User: What surface does this nanobody cover on its target, an antibiotic biosynthesis monooxygenase from Cyanobacteriota?

Target: MTILTVIARIQAKPGMEKQMQQDLLDIVKPTRSEAGCITFDLLTDTNNPTIFMLYENWESQAALDAHFEQPYVKRVLAAYEVTLAEPIVANFLRKIEP

Starting nanobody: QVQLVESGGALVQPGGSLRLSCAASGFTVSSFLLRWYRQAPGKEREWVAGMITVYDSRSYEDSVKGRFTISRDDARNTVYLQMNSLKPEDTAVYYCNVFSRRSYWGQGTQVTVSS

Computed backbone of the complex, before any changes:
């Protein structure tokens, strides 16, 4: 089983930080309940309030695809029209163990 | 300056196939969201398919799952919608949508499925 680890950087437009935070926070609990979701953590940069990160672990690409079909996720994607400053950057990562 | 031009719409018989193209200029199709919408006469525009490039994720409206496939060709800077097993209910103007910092729309291409 190959776990998909993703770190996504999501930057809010200046003045939209609170709205972006609420939008992302609203999907945390539902996302954690989805089949195949292992980790879904919302993080904010301590120095730049416009920067948010999602730390995610998924069991499969199929689980991740299903996540983006959820109504609550589609609502956040639509909200990016007014909240998102830059295209989202994501890295797919592999944990290196000792 | 971003421009999106759809092509490939045609009149086809039920059960037929079409491949729609959306040629982009002024940006790369490696943008964040690539989407196809359609609008039938007298109806609101509805989402059909989407691709979230940074997640390599593809999603589809239930009525088109298994029949339609969204894809991209980075070398040609083009988004595609492969439509198989077409039905009269698929008759609509199809619009390409790309989101990066803001949303850009094409002018649409007409698909008509009729015997």
């Amino acid at each position: 089983m190959t776990i998909l680890t993703v770190i996504a950087r999501i930057q809010a437009k200046p003045g939209m930080e609170k709205q972006m935070q609420q939008d992302l926070l609203d999907i945390v609990k539902p996302t954690r309940s989805e089949a195949g979701c292992i980790t879904f953590d919302l993080l904010t940069d301590t120095n730049n309030p416009t920067i948010f990160m999602l730390y995610e672990n998924w069991e499969s690409q199929a689980a991740l695809d299903a996540h983006f079909e959820q109504p609550y996720v589609k609502r956040v994607l639509a909200a990016y029209e007014v909240t998102l400053a830059e295209p989202i950057v994501a890295n797919f990562l592999r944990k290196i163990e000792p | 300056q971003v421009q999106l031009v759809e092509s490939g719409g045609a009149l086809v018989q039920p059960g037929g196939s079409l491949r729609l193209s959306c040629a982009a200029s002024g940006f790369t199709v490696s943008s964040f969201l690539l989407r196809w919408y359609r609008q039938a006469p007298g109806k609101e525009r509805e989402w059909v398919a989407g691709m979230i490039t940074v997640y390599d994720s593809r999603s589809y409206e239930d009525s088109v799952k298994g029949r339609f496939t969204i894809s991209r060709d980075d070398a040609r800077n083009t988004v595609y919608l492969q439509m198989n097993s077409l039905k009269p209910e698929d008759t609509a103007v199809y619009y390409c949508n790309v989101f990066s910092r803001r949303s850009y729309w094409g002018q649409g291409t007409q698909v008509t499925v009729s015997s």

Advisor: It covers a helical stretch running from target Q61 to E81, the loop that follows, and nearby strands. Hydrophobic residues such as F68, L77 and I88 lie among acidic ones such as E56, E69 and E81. Numbering is sequential along each chain, without an antibody scheme. Every structure here is computed, and every statement about binding is inferred from those structures rather than measured.

User: The first trial is S59A in CDR2, where the binder's serine rests against target E69. What happens?

Advisor: Predicted affinity increases, and this becomes the working design, the best so far and the basis for further substitutions. Alanine keeps the E69 contact and also meets target F68. The serine has no hydrogen bond to the target to lose, so a small nonpolar group probably suits the neighboring ring better.

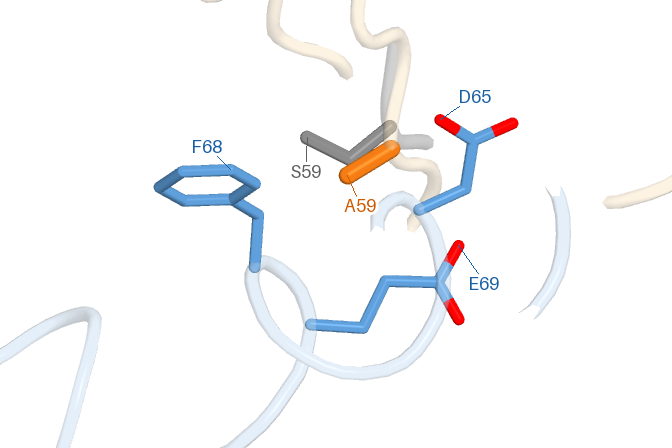
S59A beside target D65, F68 and E69, with the old side chain gray, the new one orange and target residues blue. The close-ups each come from a single predicted structure, whose polar contacts are dashed; the text follows the consensus of the predictions, so the two can differ.

User: In the working design, CDR1 residue F32 lies against target Y80, L84, P87 and I88. What does F32L do?

Advisor: It is predicted to diminish binding, so phenylalanine stays. Leucine reaches only I88. Although hydrophobic, it seems too small to span the patch from helix to loop.

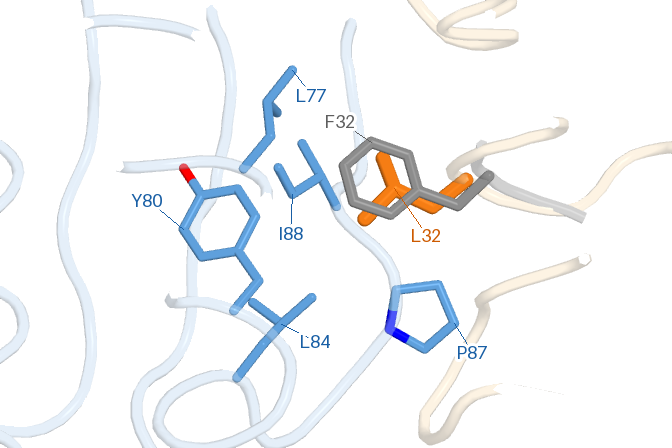
F32L with target L77, Y80, L84, P87 and I88.

User: What about A59L, replacing the binder alanine next to target F68 and E69?

Advisor: Predicted affinity falls, and alanine is kept. Leucine touches the same residues, but binder W47 loses contact with target K74, and binder Y60 loses a backbone hydrogen bond to target E69. The extra bulk may push the neighboring framework away.

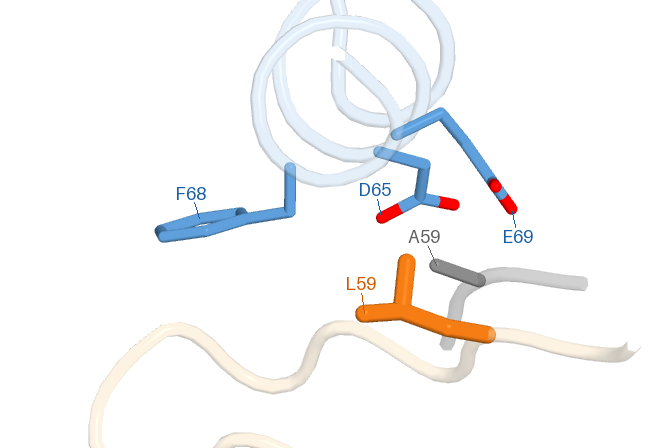
A59L near target D65, F68 and E69.

User: R35 in CDR1 forms a salt bridge with target E81. How does R35Y fare?

Advisor: The result is a large predicted loss, and the complex can no longer be modelled reliably. Tyrosine cannot supply the positive charge that complements E81, which is the likely cause. Arginine remains.

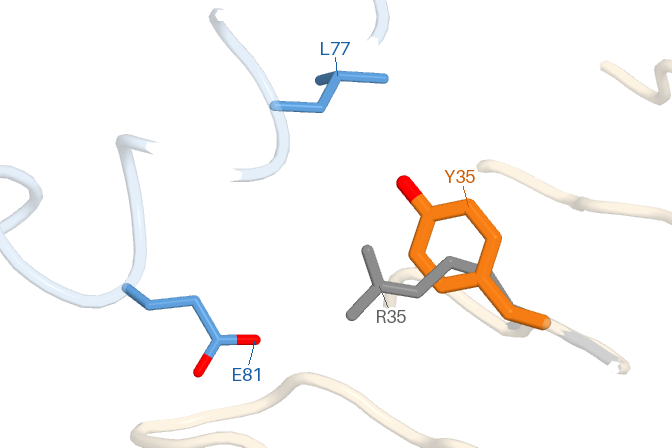
R35Y overlaid on the working design's pose, with target L77 and E81.

User: Y55 in CDR2 nestles among target V6, E56, L64 and F68. It hydrogen-bonds to E56 and has a backbone hydrogen bond with target Q61. What follows from Y55S?

Advisor: Predicted affinity decreases sharply, leaving no trustworthy binding arrangement. Serine has a hydroxyl, but presumably is too short to reach E56 or fill the space between strands and helix. The substitution is dropped.

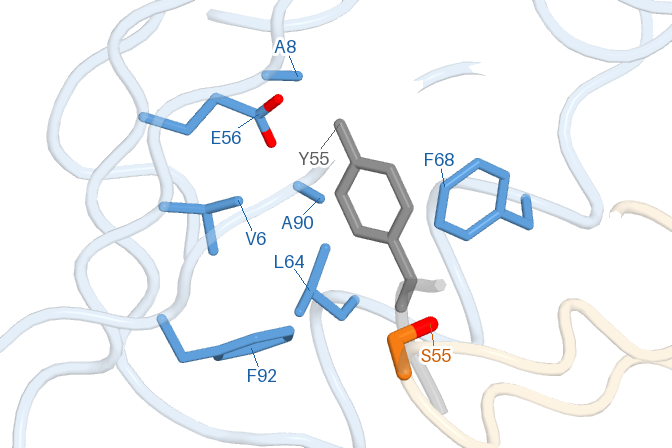
Y55S superimposed on the working design's pose, among target V6, E56, L64 and F68.

User: S100 in CDR3 only grazes target L84 and P87. Does S100R change anything?

Advisor: Predicted affinity is essentially unchanged, and the working design keeps serine. Arginine brushes the same residues just as lightly, suggesting that this position lies at the rim, where added length and charge find no partner.

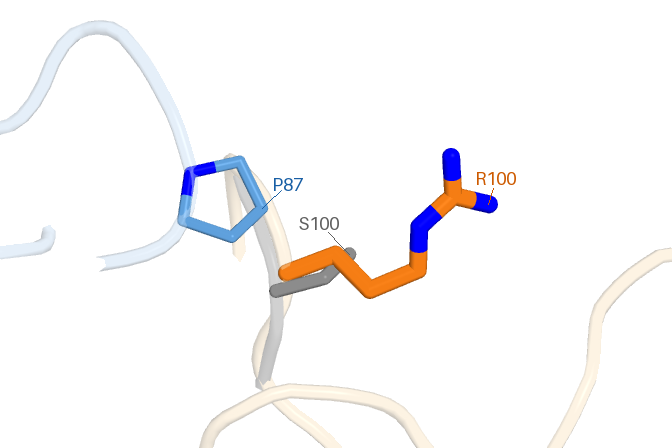
S100R next to target P87.

User: Its binder neighbor F99 sits against target Y80, E81 and L84. What is the effect of F99I?

Advisor: The calculation strongly disfavors it and gives no dependable placement of the nanobody. Isoleucine is shorter and branches near the backbone, so it probably cannot reproduce the ring's broad contact with the helix. F99 stays.

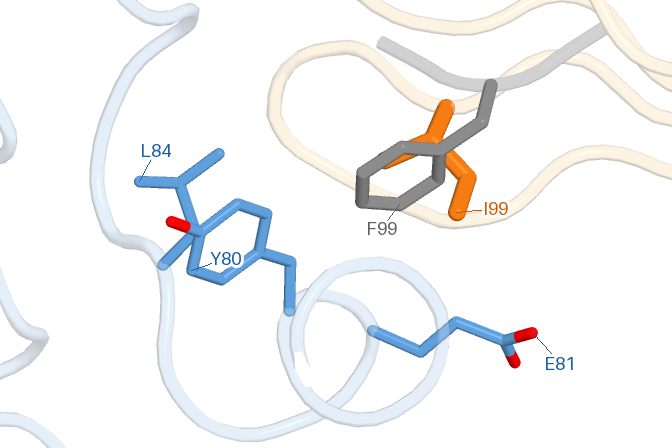
F99I with target Y80, E81 and L84.

User: Y55V puts valine in place of the binder tyrosine that contacts target V6, L64 and F68 and bonds to E56. How does that go?

Advisor: Predicted affinity drops steeply, with the binding mode left uncertain, so tyrosine is retained. Valine offers neither the ring's reach nor a partner for E56. A small nonpolar side chain appears no more adequate than a small polar one.

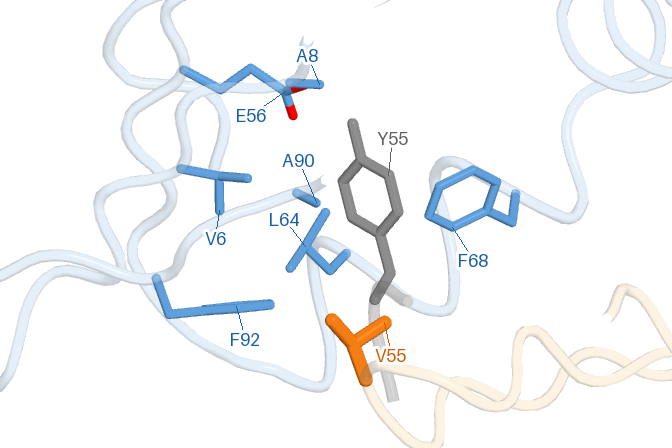
Y55V laid over the working design's pose, with target V6, E56, L64 and F68.

User: And F99L, at the binder ring that meets target Y80, E81 and L84?

Advisor: This is a predicted loss, though milder than with isoleucine, and it is not carried forward. Leucine holds on to Y80 but loses E81 and L84. Branching farther from the backbone may let it mimic part of the ring, without covering the same area.

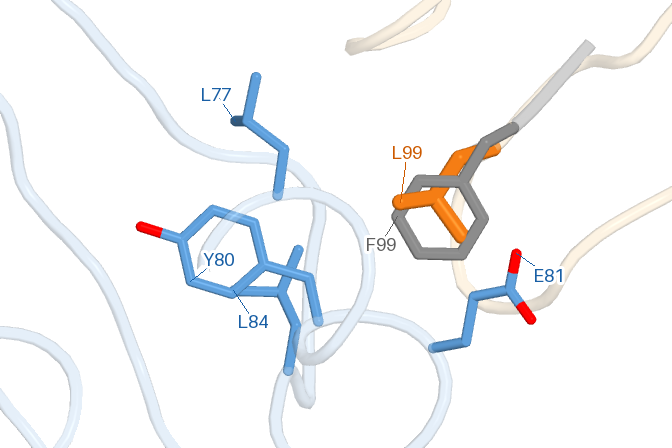
F99L beside target L77, Y80, E81 and L84.

User: Y55F removes just the hydroxyl from the binder tyrosine, which bonds to target E56 while its ring lies by V6, L64 and F68. What is predicted?

Advisor: It is predicted to diminish binding greatly, and no reliable complex emerges. Because the ring is preserved, this points to the hydroxyl as crucial. Phenylalanine might leave the E56 carboxylate enclosed without a hydrogen-bond donor, and all the replacements tried here lack tyrosine's ability to reach it with one. Y55 stays.

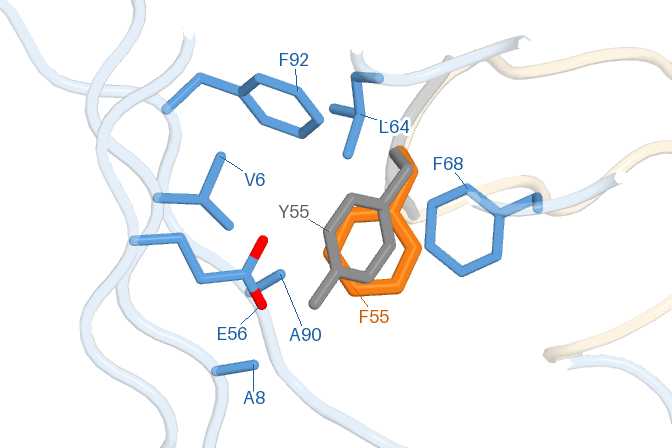
F in place of binder Y55 (Y55F), with target V6, E56, L64 and F68.

User: R101 in CDR3 makes a salt bridge to target E86. What comes of R101I?

Advisor: Predicted affinity decreases, so arginine is kept. Isoleucine touches target E86 and P87, but the salt bridge is gone, and binder F32 loses contact with target L84. Nonpolar contact apparently does not repay those losses on this acidic loop.

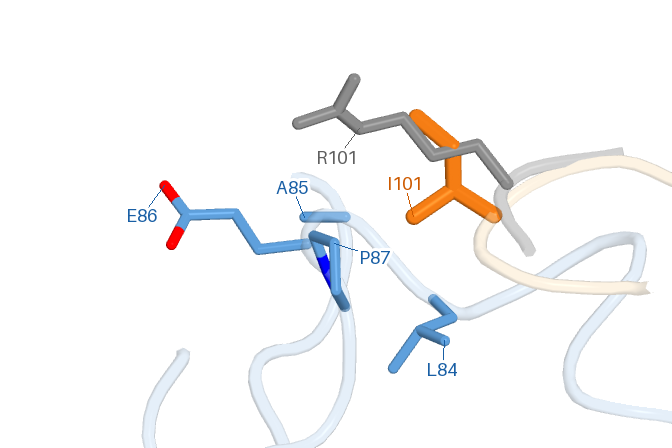
R101I along target L84, A85, E86 and P87.

User: S57 in CDR2 hydrogen-bonds to target D65 and touches F68. How does S57P compare?

Advisor: Predicted affinity falls a long way, and the nanobody's position becomes unreliable. Proline has no hydroxyl to offer D65, and it also restricts the backbone. Either could contribute, and serine remains.

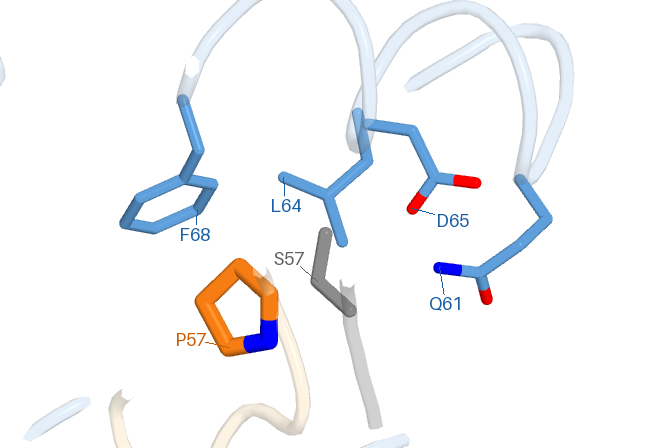
S57P near target Q61, L64, D65 and F68.

User: S103 in CDR3 hydrogen-bonds to target E81. What about S103N?

Advisor: A large predicted loss follows, without a credible model of the complex, so serine stays. Asparagine can donate hydrogen bonds too, so polarity alone does not explain this. Its larger amide may fit poorly at E81, which binder R35 also engages.

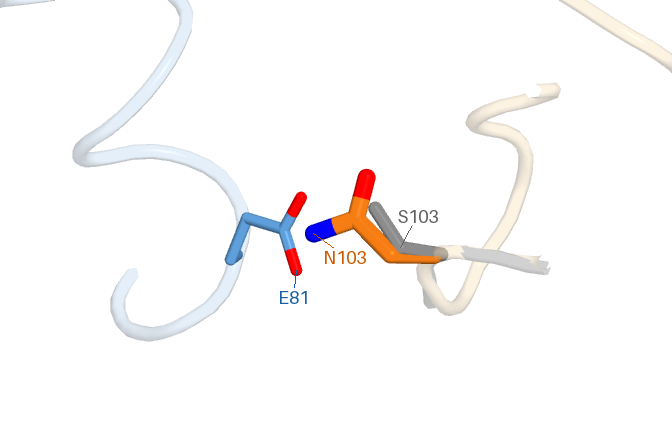
S103N placed on the working design's pose, beside target E81.

User: V54 in CDR2 contacts target I88 and A90. What does V54P do?

Advisor: Predicted affinity rises, and the working design now carries P54 along with A59. Proline keeps the I88 contact and gives up A90, which binder Y55 now touches. Proline may hold the loop in a shape that seats the tyrosine well, though the contacts alone do not establish that.

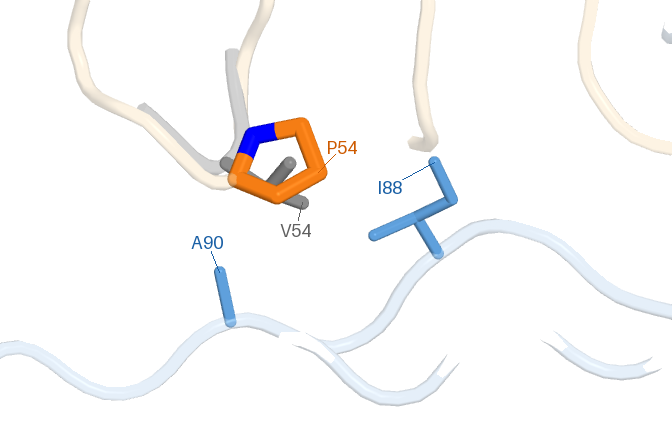
V54P with target I88 and A90.

User: Binder D56, also in CDR2, has a backbone hydrogen bond with target Q61. How does D56M turn out?

Advisor: The calculation shows no clear preference, so aspartate stays. Methionine preserves the backbone bond and reaches target F92, while binder S57 gains a hydrogen bond to target Q61 and closer contact with D65. However, binder Y55 loses target A90, and binder R58 loses its backbone bond to D65. These changes plausibly cancel.

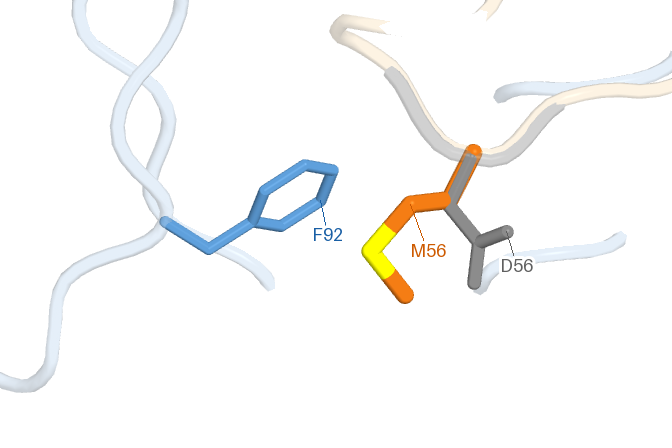
D56M beside target F92.

User: S57G removes the binder side chain that bonds to target D65 and meets F68. What is the result?

Advisor: It is heavily disfavored by the calculation, which cannot settle on a convincing complex. Glycine loosens the backbone whereas proline stiffens it, yet both fare badly. Their shared lack of a hydroxyl for D65 is the simplest explanation, and serine is retained.

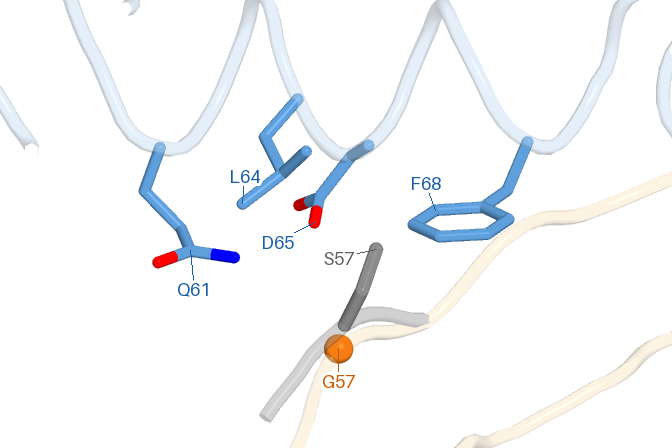
S57G overlaid on the working design's pose, with target Q61, L64, D65 and F68.

User: In the current working design, binder F99 lies against target Y80 and E81. What happens with F99H?

Advisor: Predicted affinity decreases greatly, with no dependable bound structure, and phenylalanine stays. Histidine is flat and aromatic, but smaller and more polar. Taken with isoleucine and leucine, this suggests that the site needs both a broad ring and hydrophobicity.

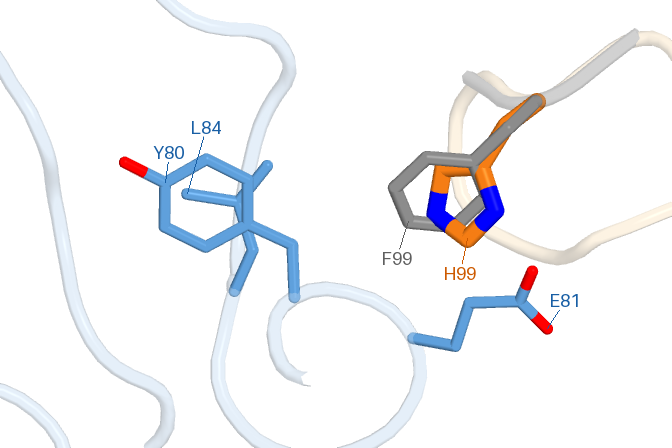
F99H superimposed on the working design's pose, with target Y80, E81 and L84.

User: Which design comes out best overall?

Advisor: The one combining S59A and V54P, both in CDR2. Together they give a large predicted gain over the starting nanobody, with a confidently modelled interface.

Final nanobody: QVQLVESGGALVQPGGSLRLSCAASGFTVSSFLLRWYRQAPGKEREWVAGMITPYDSRAYEDSVKGRFTISRDDARNTVYLQMNSLKPEDTAVYYCNVFSRRSYWGQGTQVTVSS

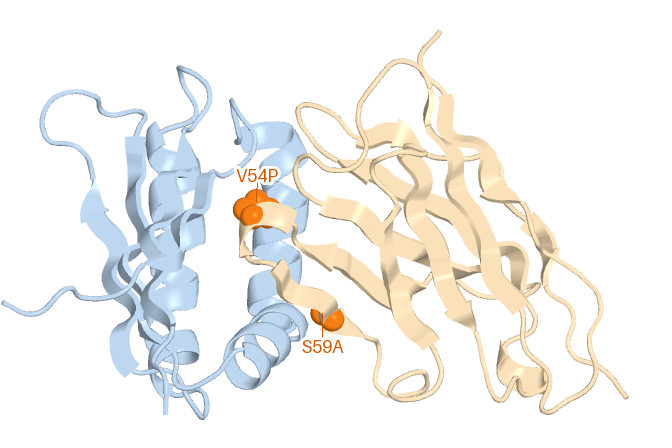
The whole final complex, with the target pale blue, the binder pale orange and the side chains changed by V54P and S59A as orange spheres.

User: What does this target want from a binder?

Advisor: The predictions favor aromatic anchors supported by well-placed polar partners for its acidic residues. Binder Y55 supplies a ring among target V6, L64, F68 and A90, plus a hydroxyl for E56. Phenylalanines at binder 32 and 99 cover the area around target Y80, with F32 extending to L84, P87 and I88. Arginines at binder 35 and 101 pair with target E81 and E86, while serines at binder 57 and 103 hydrogen-bond to target D65 and E81.

Around these, the calculation prefers compact nonpolar residues: alanine at binder 59, beside target F68, and proline at binder 54, against target I88. Binder positions 56 and 100 tolerate the substitutions tried, without a predicted gain. The changes to avoid, by these predictions, are shrinking the aromatic anchors, removing the hydroxyl at binder 55 or 57, replacing either salt-bridging arginine with a neutral residue, and adding bulk at binder 59 or 103.